# Side-chain replacements in a minibinder against a bacterial ACT domain-containing protein

The target was a bacterial ACT domain-containing protein.

Target sequence: MATRKEFSVTMENRPGTLAQMCAELAERNVNVVALMSIEHGGKSLVRMLVDKPAPAVKALDALGYQYSQGEVLTTAVANRPGTLGKVVKVLGEAGVNINYAYLGAEGEGQRHLLLVLSVSDTERGKTLVK

Starting binder sequence: SVEEQDLLAKVNYALNDWLQSFQKGDKKGYEEAKKKIYEVADEIIEKAPRMKRFGKAVINNLKS

All structures and outcomes described here reflect a computational model's reading of the interface, and none was measured in a laboratory.

## Step 1: W18K + N61R + K63E

The starting binder served as the first reference. Its Trp18, in helix 1, lay against target Leu84 and Val88. Its Asn61, in helix 3, hydrogen-bonded to the target backbone at Ala78 and Gly82, and its loop residue Lys63 formed a main-chain bond with target Gly82.

Predicted binding was greatly reduced, and the variant could not be placed reliably on the target. Putting charges beside nonpolar target residues may have been responsible, but the three effects could not be separated.

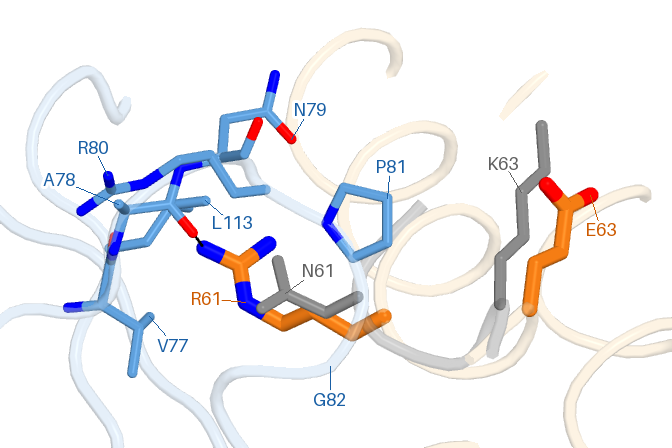
N61R and K63E near target Val77 to Gly82 and Leu113, with old side chains in gray, new ones in orange and target residues in blue. Only one of the repeated predictions is pictured each time, with dashes for its possible hydrogen bonds; the text counts only contacts that most of the models share.

## Step 2: L19F + Q20L

In binder helix 1, Leu19 touched target Val88, Ile98 and Tyr100, while Gln20 had no consistent partner.

Predicted affinity rose sharply, and the variant became the reference. Binder Phe19 reached target Leu84, Val88, Ala101 and Leu115, whereas Leu20 only grazed the surface. Binder Phe22, Gln23 and Leu62 also gained contacts. The larger aromatic ring probably filled this hydrophobic patch more fully, although it was not tested alone.

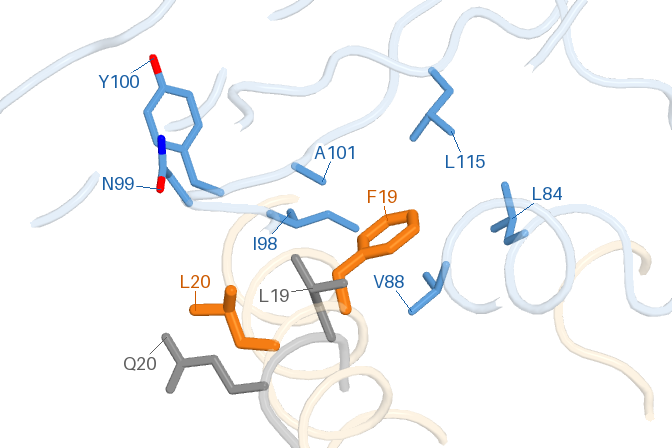
L19F and Q20L with target Leu84, Val88, Ile98 to Ala101 and Leu115.

## Step 3: Q5L + M51Q + A57Y

Binder Gln5, early in helix 1, rested on target Cys22. The binder's loop residue Met51 brushed target Gln110, and its Ala57, in helix 3, lightly touched target Asn79 and Leu113.

The predicted effect was negative. Binder Leu5 added target Val32, and Tyr57 pressed against target Asn79 and Leu113, but binder Asn60 lost target Pro81 and Lys63 lost its bond to target Gly82. The rigid tyrosine ring may have displaced the end of helix 3.

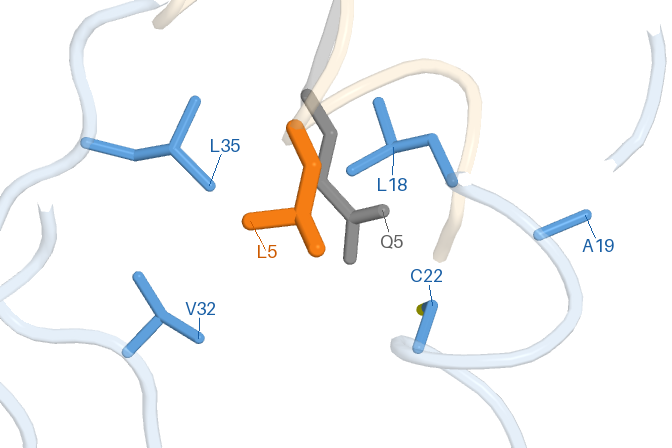
Q5L among target Leu18, Ala19, Cys22, Val32 and Leu35.

## Step 4: Q23M + V58N + K63I

Binder Gln23, in helix 1, hydrogen-bonded to target Asn97 and the Ile98 backbone. Binder Val58, in helix 3, skimmed target Leu103, and Lys63 met target Pro81 and Gly82.

Predicted affinity fell steeply, with no dependable model of the complex. Methionine cannot reproduce the hydrogen bonds of an amide, which offered one possible explanation; a polar asparagine beside target Leu103 offered another.

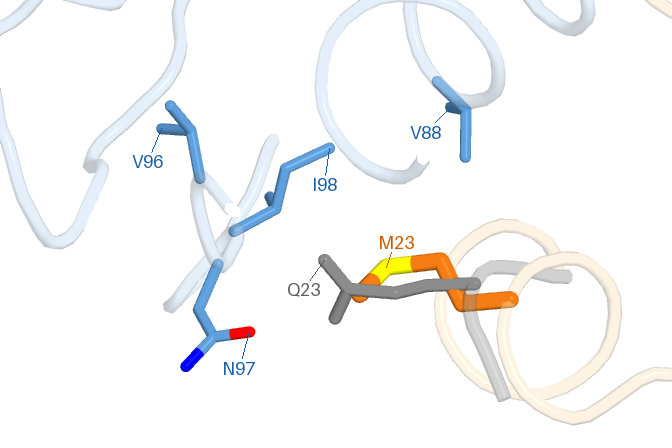
Q23M beside target Val88, Val96, Asn97 and Ile98.

## Step 5: L15G + R53A

Leu15 in binder helix 1 sat against target Leu103, and Arg53 in helix 3 lay along target Arg111.

The pair reduced predicted binding. Only faint contacts remained, from Gly15 to target Ala101 and from Ala53 to target Gly109 and Gln110. Glycine probably cost both hydrophobic packing and helix stability, since it has no side chain and loosens the backbone.

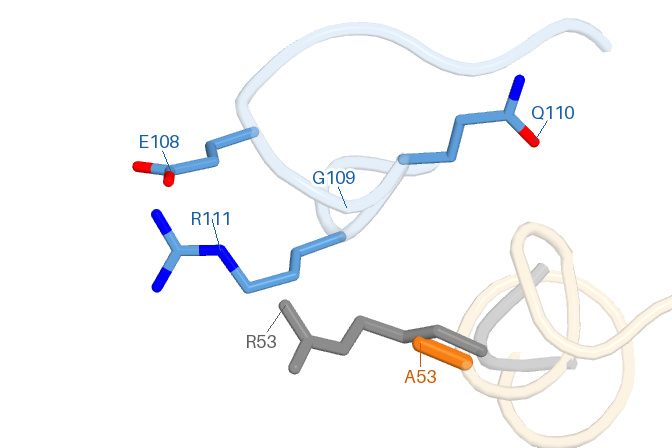
R53A next to target Glu108 to Arg111.

## Step 6: F22L + Q23W

Phe22 in binder helix 1 covered target Gly85, Val88 and Lys89, and its neighbor Gln23 bonded to target Asn97 and Ile98.

The predicted effect was strongly negative. Leu22 retained only target Val88, while Trp23 lay against target Val88, Asn97 and Ile98 without hydrogen bonding. The added bulk apparently could not make up for the missing bonds and the poorer coverage of the target helix.

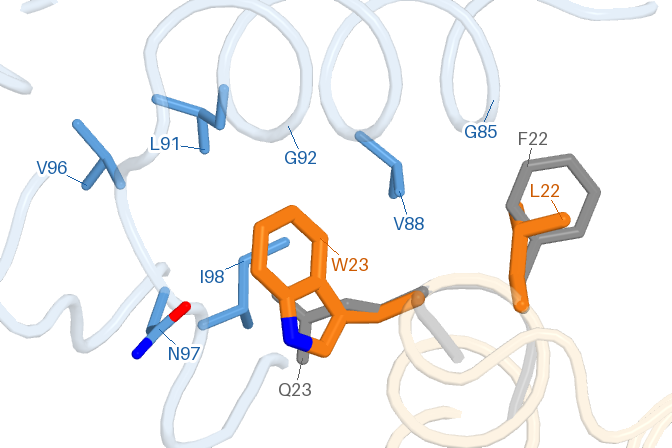
F22L and Q23W with target residues including Gly85, Val88, Asn97 and Ile98.

## Step 7: D6W + A9D + R50V

All three binder residues made marginal contacts: Asp6 and Ala9 in helix 1 with target Leu18 and with target Leu35 and Ser37, respectively, and loop residue Arg50 with target Gln110.

Predicted affinity fell. Trp6 reached target Pro15 and Asp9 hydrogen-bonded to target Ser37, while binder Leu62 lost target Leu84. Stripping water from a carboxylate beside target Leu35 may have cost more than the new bonds returned.

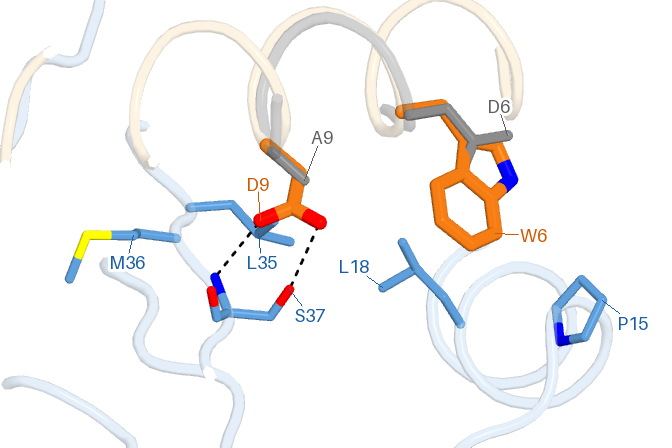
D6W and A9D near target Pro15, Leu18 and Leu35 to Ser37.

## Step 8: N12W + R50S + N61Y

Asn12 in binder helix 1 bridged the backbones of target Leu35 and Leu103 with hydrogen bonds. Binder Arg50 grazed target Gln110, and Asn61 bonded to target Ala78, Gly82 and Thr83.

A large reduction in predicted binding followed, and the binder's position became uncertain. Both asparagines seemed to occupy snug polar sites where a large ring would be a poor substitute.

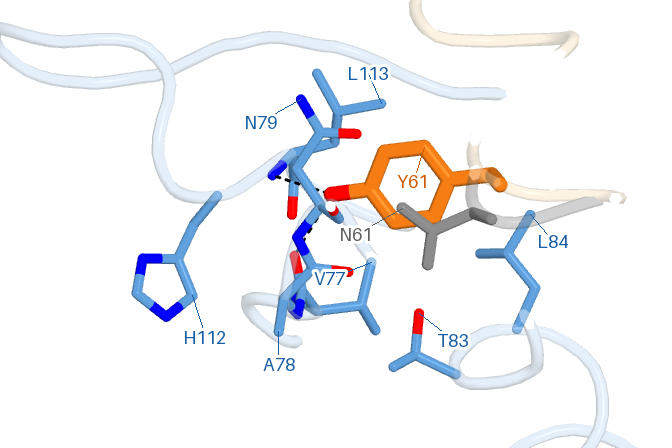
N61Y with target residues including Ala78, Thr83, His112 and Leu113.

## Step 9: A9L + Q23Y + A57Q

Binder Ala9 lay just within reach of target Leu35 and Ser37, as did Ala57 of target Asn79 and Leu113. Binder Gln23 held its bonds to target Asn97 and Ile98.

Together the replacements greatly reduced predicted binding. Leu9 contacted target Leu35 through Ser37, and Gln57 bonded to the target Arg111 backbone. Tyr23 kept a bond to target Asn97 but lost Ile98. Binder Val2, Phe54 and Leu62 also lost contacts, suggesting that the larger side chains had disturbed the overall fit.

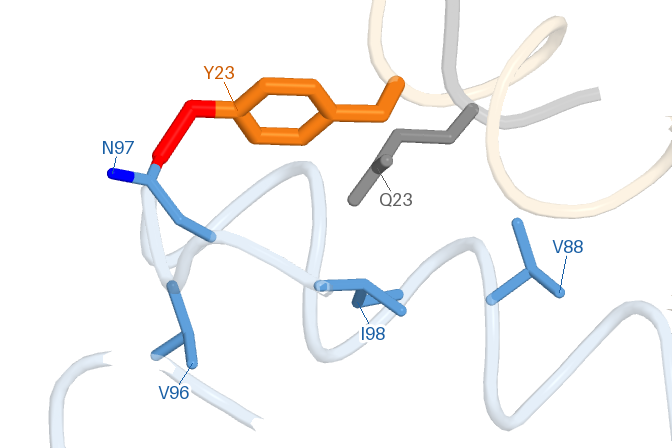
Q23Y facing target Val88 and Val96 to Ile98.

## Step 10: N61Y

Binder Asn61, which bonded to target Ala78, Gly82 and Thr83 and touched Leu84, was replaced alone.

Predicted binding was reduced. Tyr61 packed broadly and bonded to the backbones of target Val77 and Leu113, but the original bonds disappeared, as did the one between binder Lys63 and target Gly82. The compact asparagine network appeared to be worth more than the extra packing. The greater loss in step 8 implied further harm from N12W or R50S, more plausibly the former.

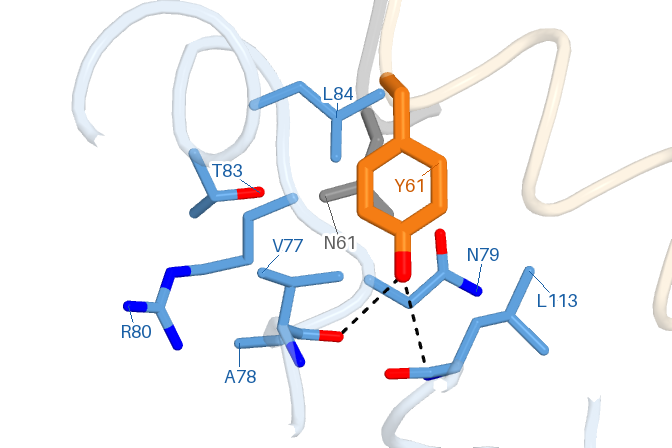
N61Y amid target Val77 to Arg80, Thr83, Leu84 and Leu113.

## Step 11: Y13K + L15V + A57M

In binder helix 1, Tyr13 brushed target Ser37 and Ile38, and Leu15 rested on target Leu103. Binder Ala57 scarcely reached target Asn79 and Leu113.

Predicted binding improved, making this variant the reference. Met57 extended across target Asn79, Arg111, His112 and Leu113, Val15 kept target Leu103, and Lys13 stayed peripheral. Binder Val58 and Asn61 gained packing, while Asn60, Leu62 and Lys63 lost some. Flexible, nonpolar methionine may have suited this surface better than tyrosine or glutamine, though none was tested alone.

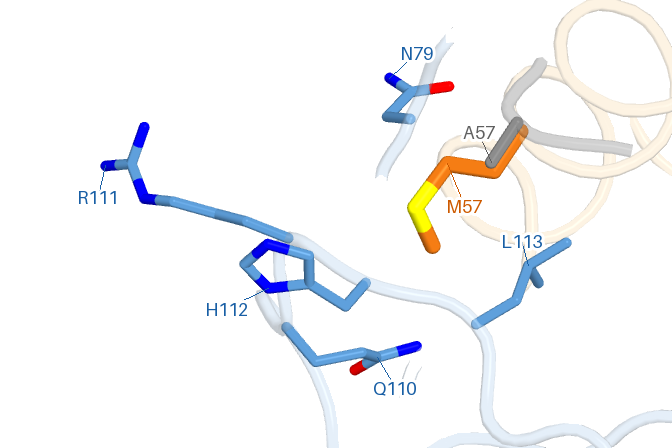
A57M alongside target Asn79 and Gln110 to Leu113.

## Step 12: F22L + F54Q

Binder Phe22 contacted target Gly85 and Val88, and Phe54, in helix 3, lay on target Leu103, Gly104 and Leu113.

The replacements had a negative predicted effect. Leu22 touched only target Val88 and Gln54 only target Ala105, and binder Val58 lost its packing on target Leu103. Removing the two broad rings probably left less nonpolar surface buried.

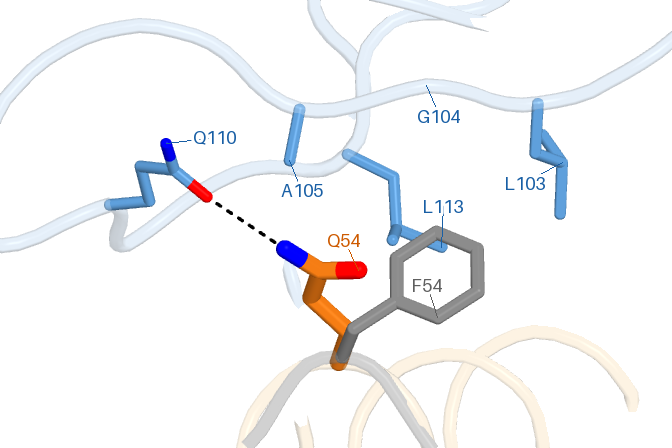
F54Q near target Leu103 to Ala105, Gln110 and Leu113.

## Step 13: M57Q + L62E

In binder helix 3, Met57 spanned target Asn79 and Arg111 to Leu113, whereas Leu62 had no stable target contact in this reference.

Predicted affinity fell markedly, and no trustworthy binding arrangement emerged. Glutamine may have packed less well than methionine. Glutamate may also have brought a charge too near target Leu84, which Leu62 had touched earlier, or unsettled the binder's own fold.

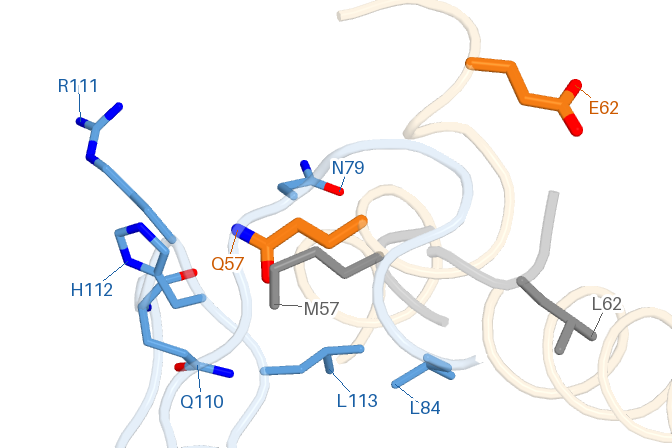
M57Q and L62E, laid onto the reference's pose, near target Asn79, Leu84 and Gln110 to Leu113.

## Step 14: Q5W + Q23H

Binder Gln5 touched target Cys22, and Gln23 bonded to target Asn97 and the Ile98 backbone.

Predicted binding was essentially unchanged, so the reference was kept. Trp5 spread over target Leu18, Ala19, Cys22 and Val32. His23 lost the bond to target Asn97 but preserved the one to Ile98, which may explain its apparent tolerance. Alternatively, a gain at one position offset a loss at the other.

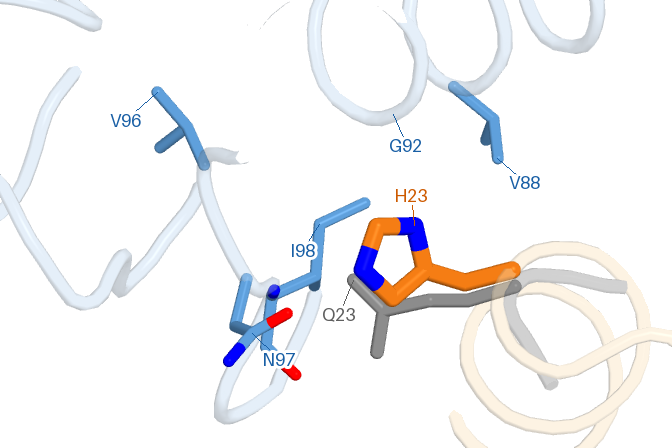
Q23H with target Val88, Gly92 and Val96 to Ile98.

## Step 15: F22Y + Q23H + N61Y

Binder Phe22 lay on target Gly85 and Val88. Binder Gln23 bonded to target Asn97 and Ile98, and Asn61 to target Ala78, Gly82 and Thr83.

The combination had a large negative predicted effect. Tyr22 kept the same partners and His23 retained the bond to target Ile98, while Tyr61 again exchanged the asparagine's bonds for others to target Val77 and Leu113. Given step 10, N61Y probably contributed, but the contacts did not explain the size of the loss.

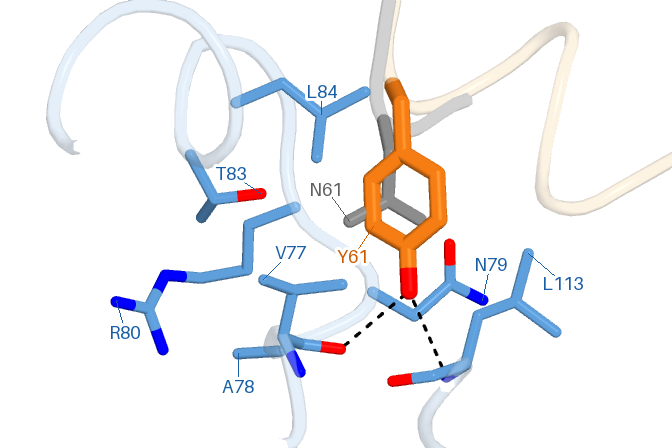
N61Y beside target Val77 to Arg80, Thr83, Leu84 and Leu113.

## Step 16: D6L

Asp6, near the start of binder helix 1, made only glancing contact with target Leu18.

Predicted affinity rose, and the replacement was carried into the reference. Leu6 settled against target Leu18 and Ala19. Binder Val2 gained target Cys22 and Ala23, and binder Leu8 gained target Ala105. Exchanging a charge for an aliphatic side chain likely seated this end better on the nonpolar target helix. The bulkier tryptophan of step 7 had reached target Pro15 instead.

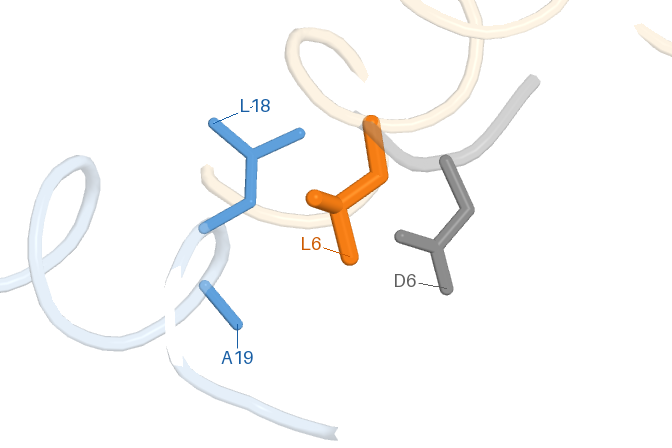
D6L opposite target Leu18 and Ala19.

## Step 17: R53S

Binder Arg53 hydrogen-bonded to the backbone of target Gln110 but sat close to the like charge of target Arg111.

The replacement left predicted binding about the same and was not retained. Ser53 hardly touched target Gln110, so the lost bond and the relief of repulsion may have canceled. This tolerance also pointed to L15G as the likelier cause of the loss in step 5, although the reference had since changed.

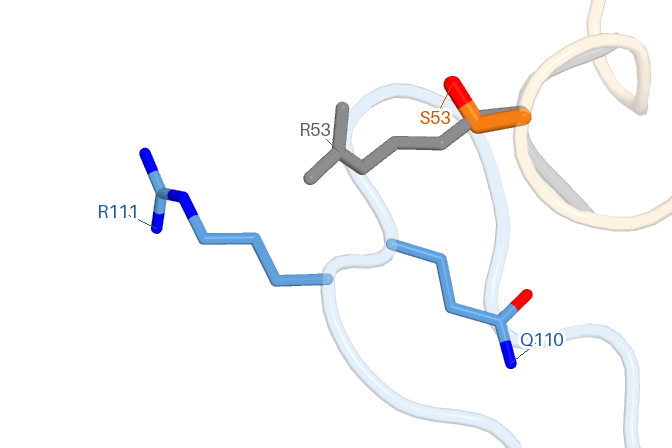
R53S next to target Gln110 and Arg111.

## The design with D6L + Y13K + L15V + L19F + Q20L + A57M

The best design was the reference from step 16, which also carried the replacements of steps 2 and 11. Its predicted binding was greatly improved over the start, and its interface was modeled with confidence.

Final binder sequence: SVEEQLLLAKVNKAVNDWFLSFQKGDKKGYEEAKKKIYEVADEIIEKAPRMKRFGKMVINNLKS

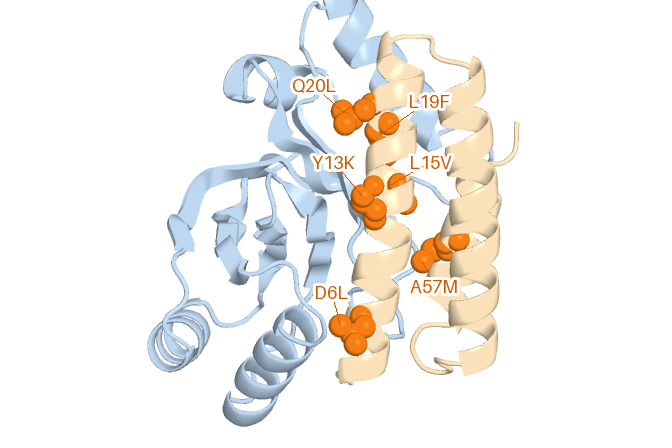
The final complex, with the target in pale blue, the binder in pale orange and side chains that differ from the start as orange spheres.

## What the predictions favored

The predictions favored a hydrophobic face across binder helices 1 and 3, matched in shape to each part of the target. Aromatic binder residues Trp18, Phe19 and Phe22 covered the patch around target Leu84 and Val88. Binder Val15, Phe54 and Val58 gathered around target Leu103, a flexible Met57 lay along target Arg111 to Leu113, and an aliphatic Leu6 met target Leu18 and Ala19. Of the retained replacements, only D6L was assessed alone.

Among these nonpolar contacts, the preferred designs kept amide side chains where the target offered hydrogen bonds, often from its backbone: binder Asn12, Gln23 and Asn61, along with Asn16 and Asn60, which were never varied. Binder position 53 tolerated serine, and histidine at 23 was tolerated when paired with tryptophan at 5.

The clearest replacement to avoid was tyrosine at binder position 61. Combined replacements also argued against large rings at 12 or 23, leucine at 22, glycine at 15, polar residues at 54, 57 or 58, and charges at 9, 18, 61 or 62. Added contacts raised predicted affinity when they extended nonpolar packing and left the existing hydrogen bonds largely intact.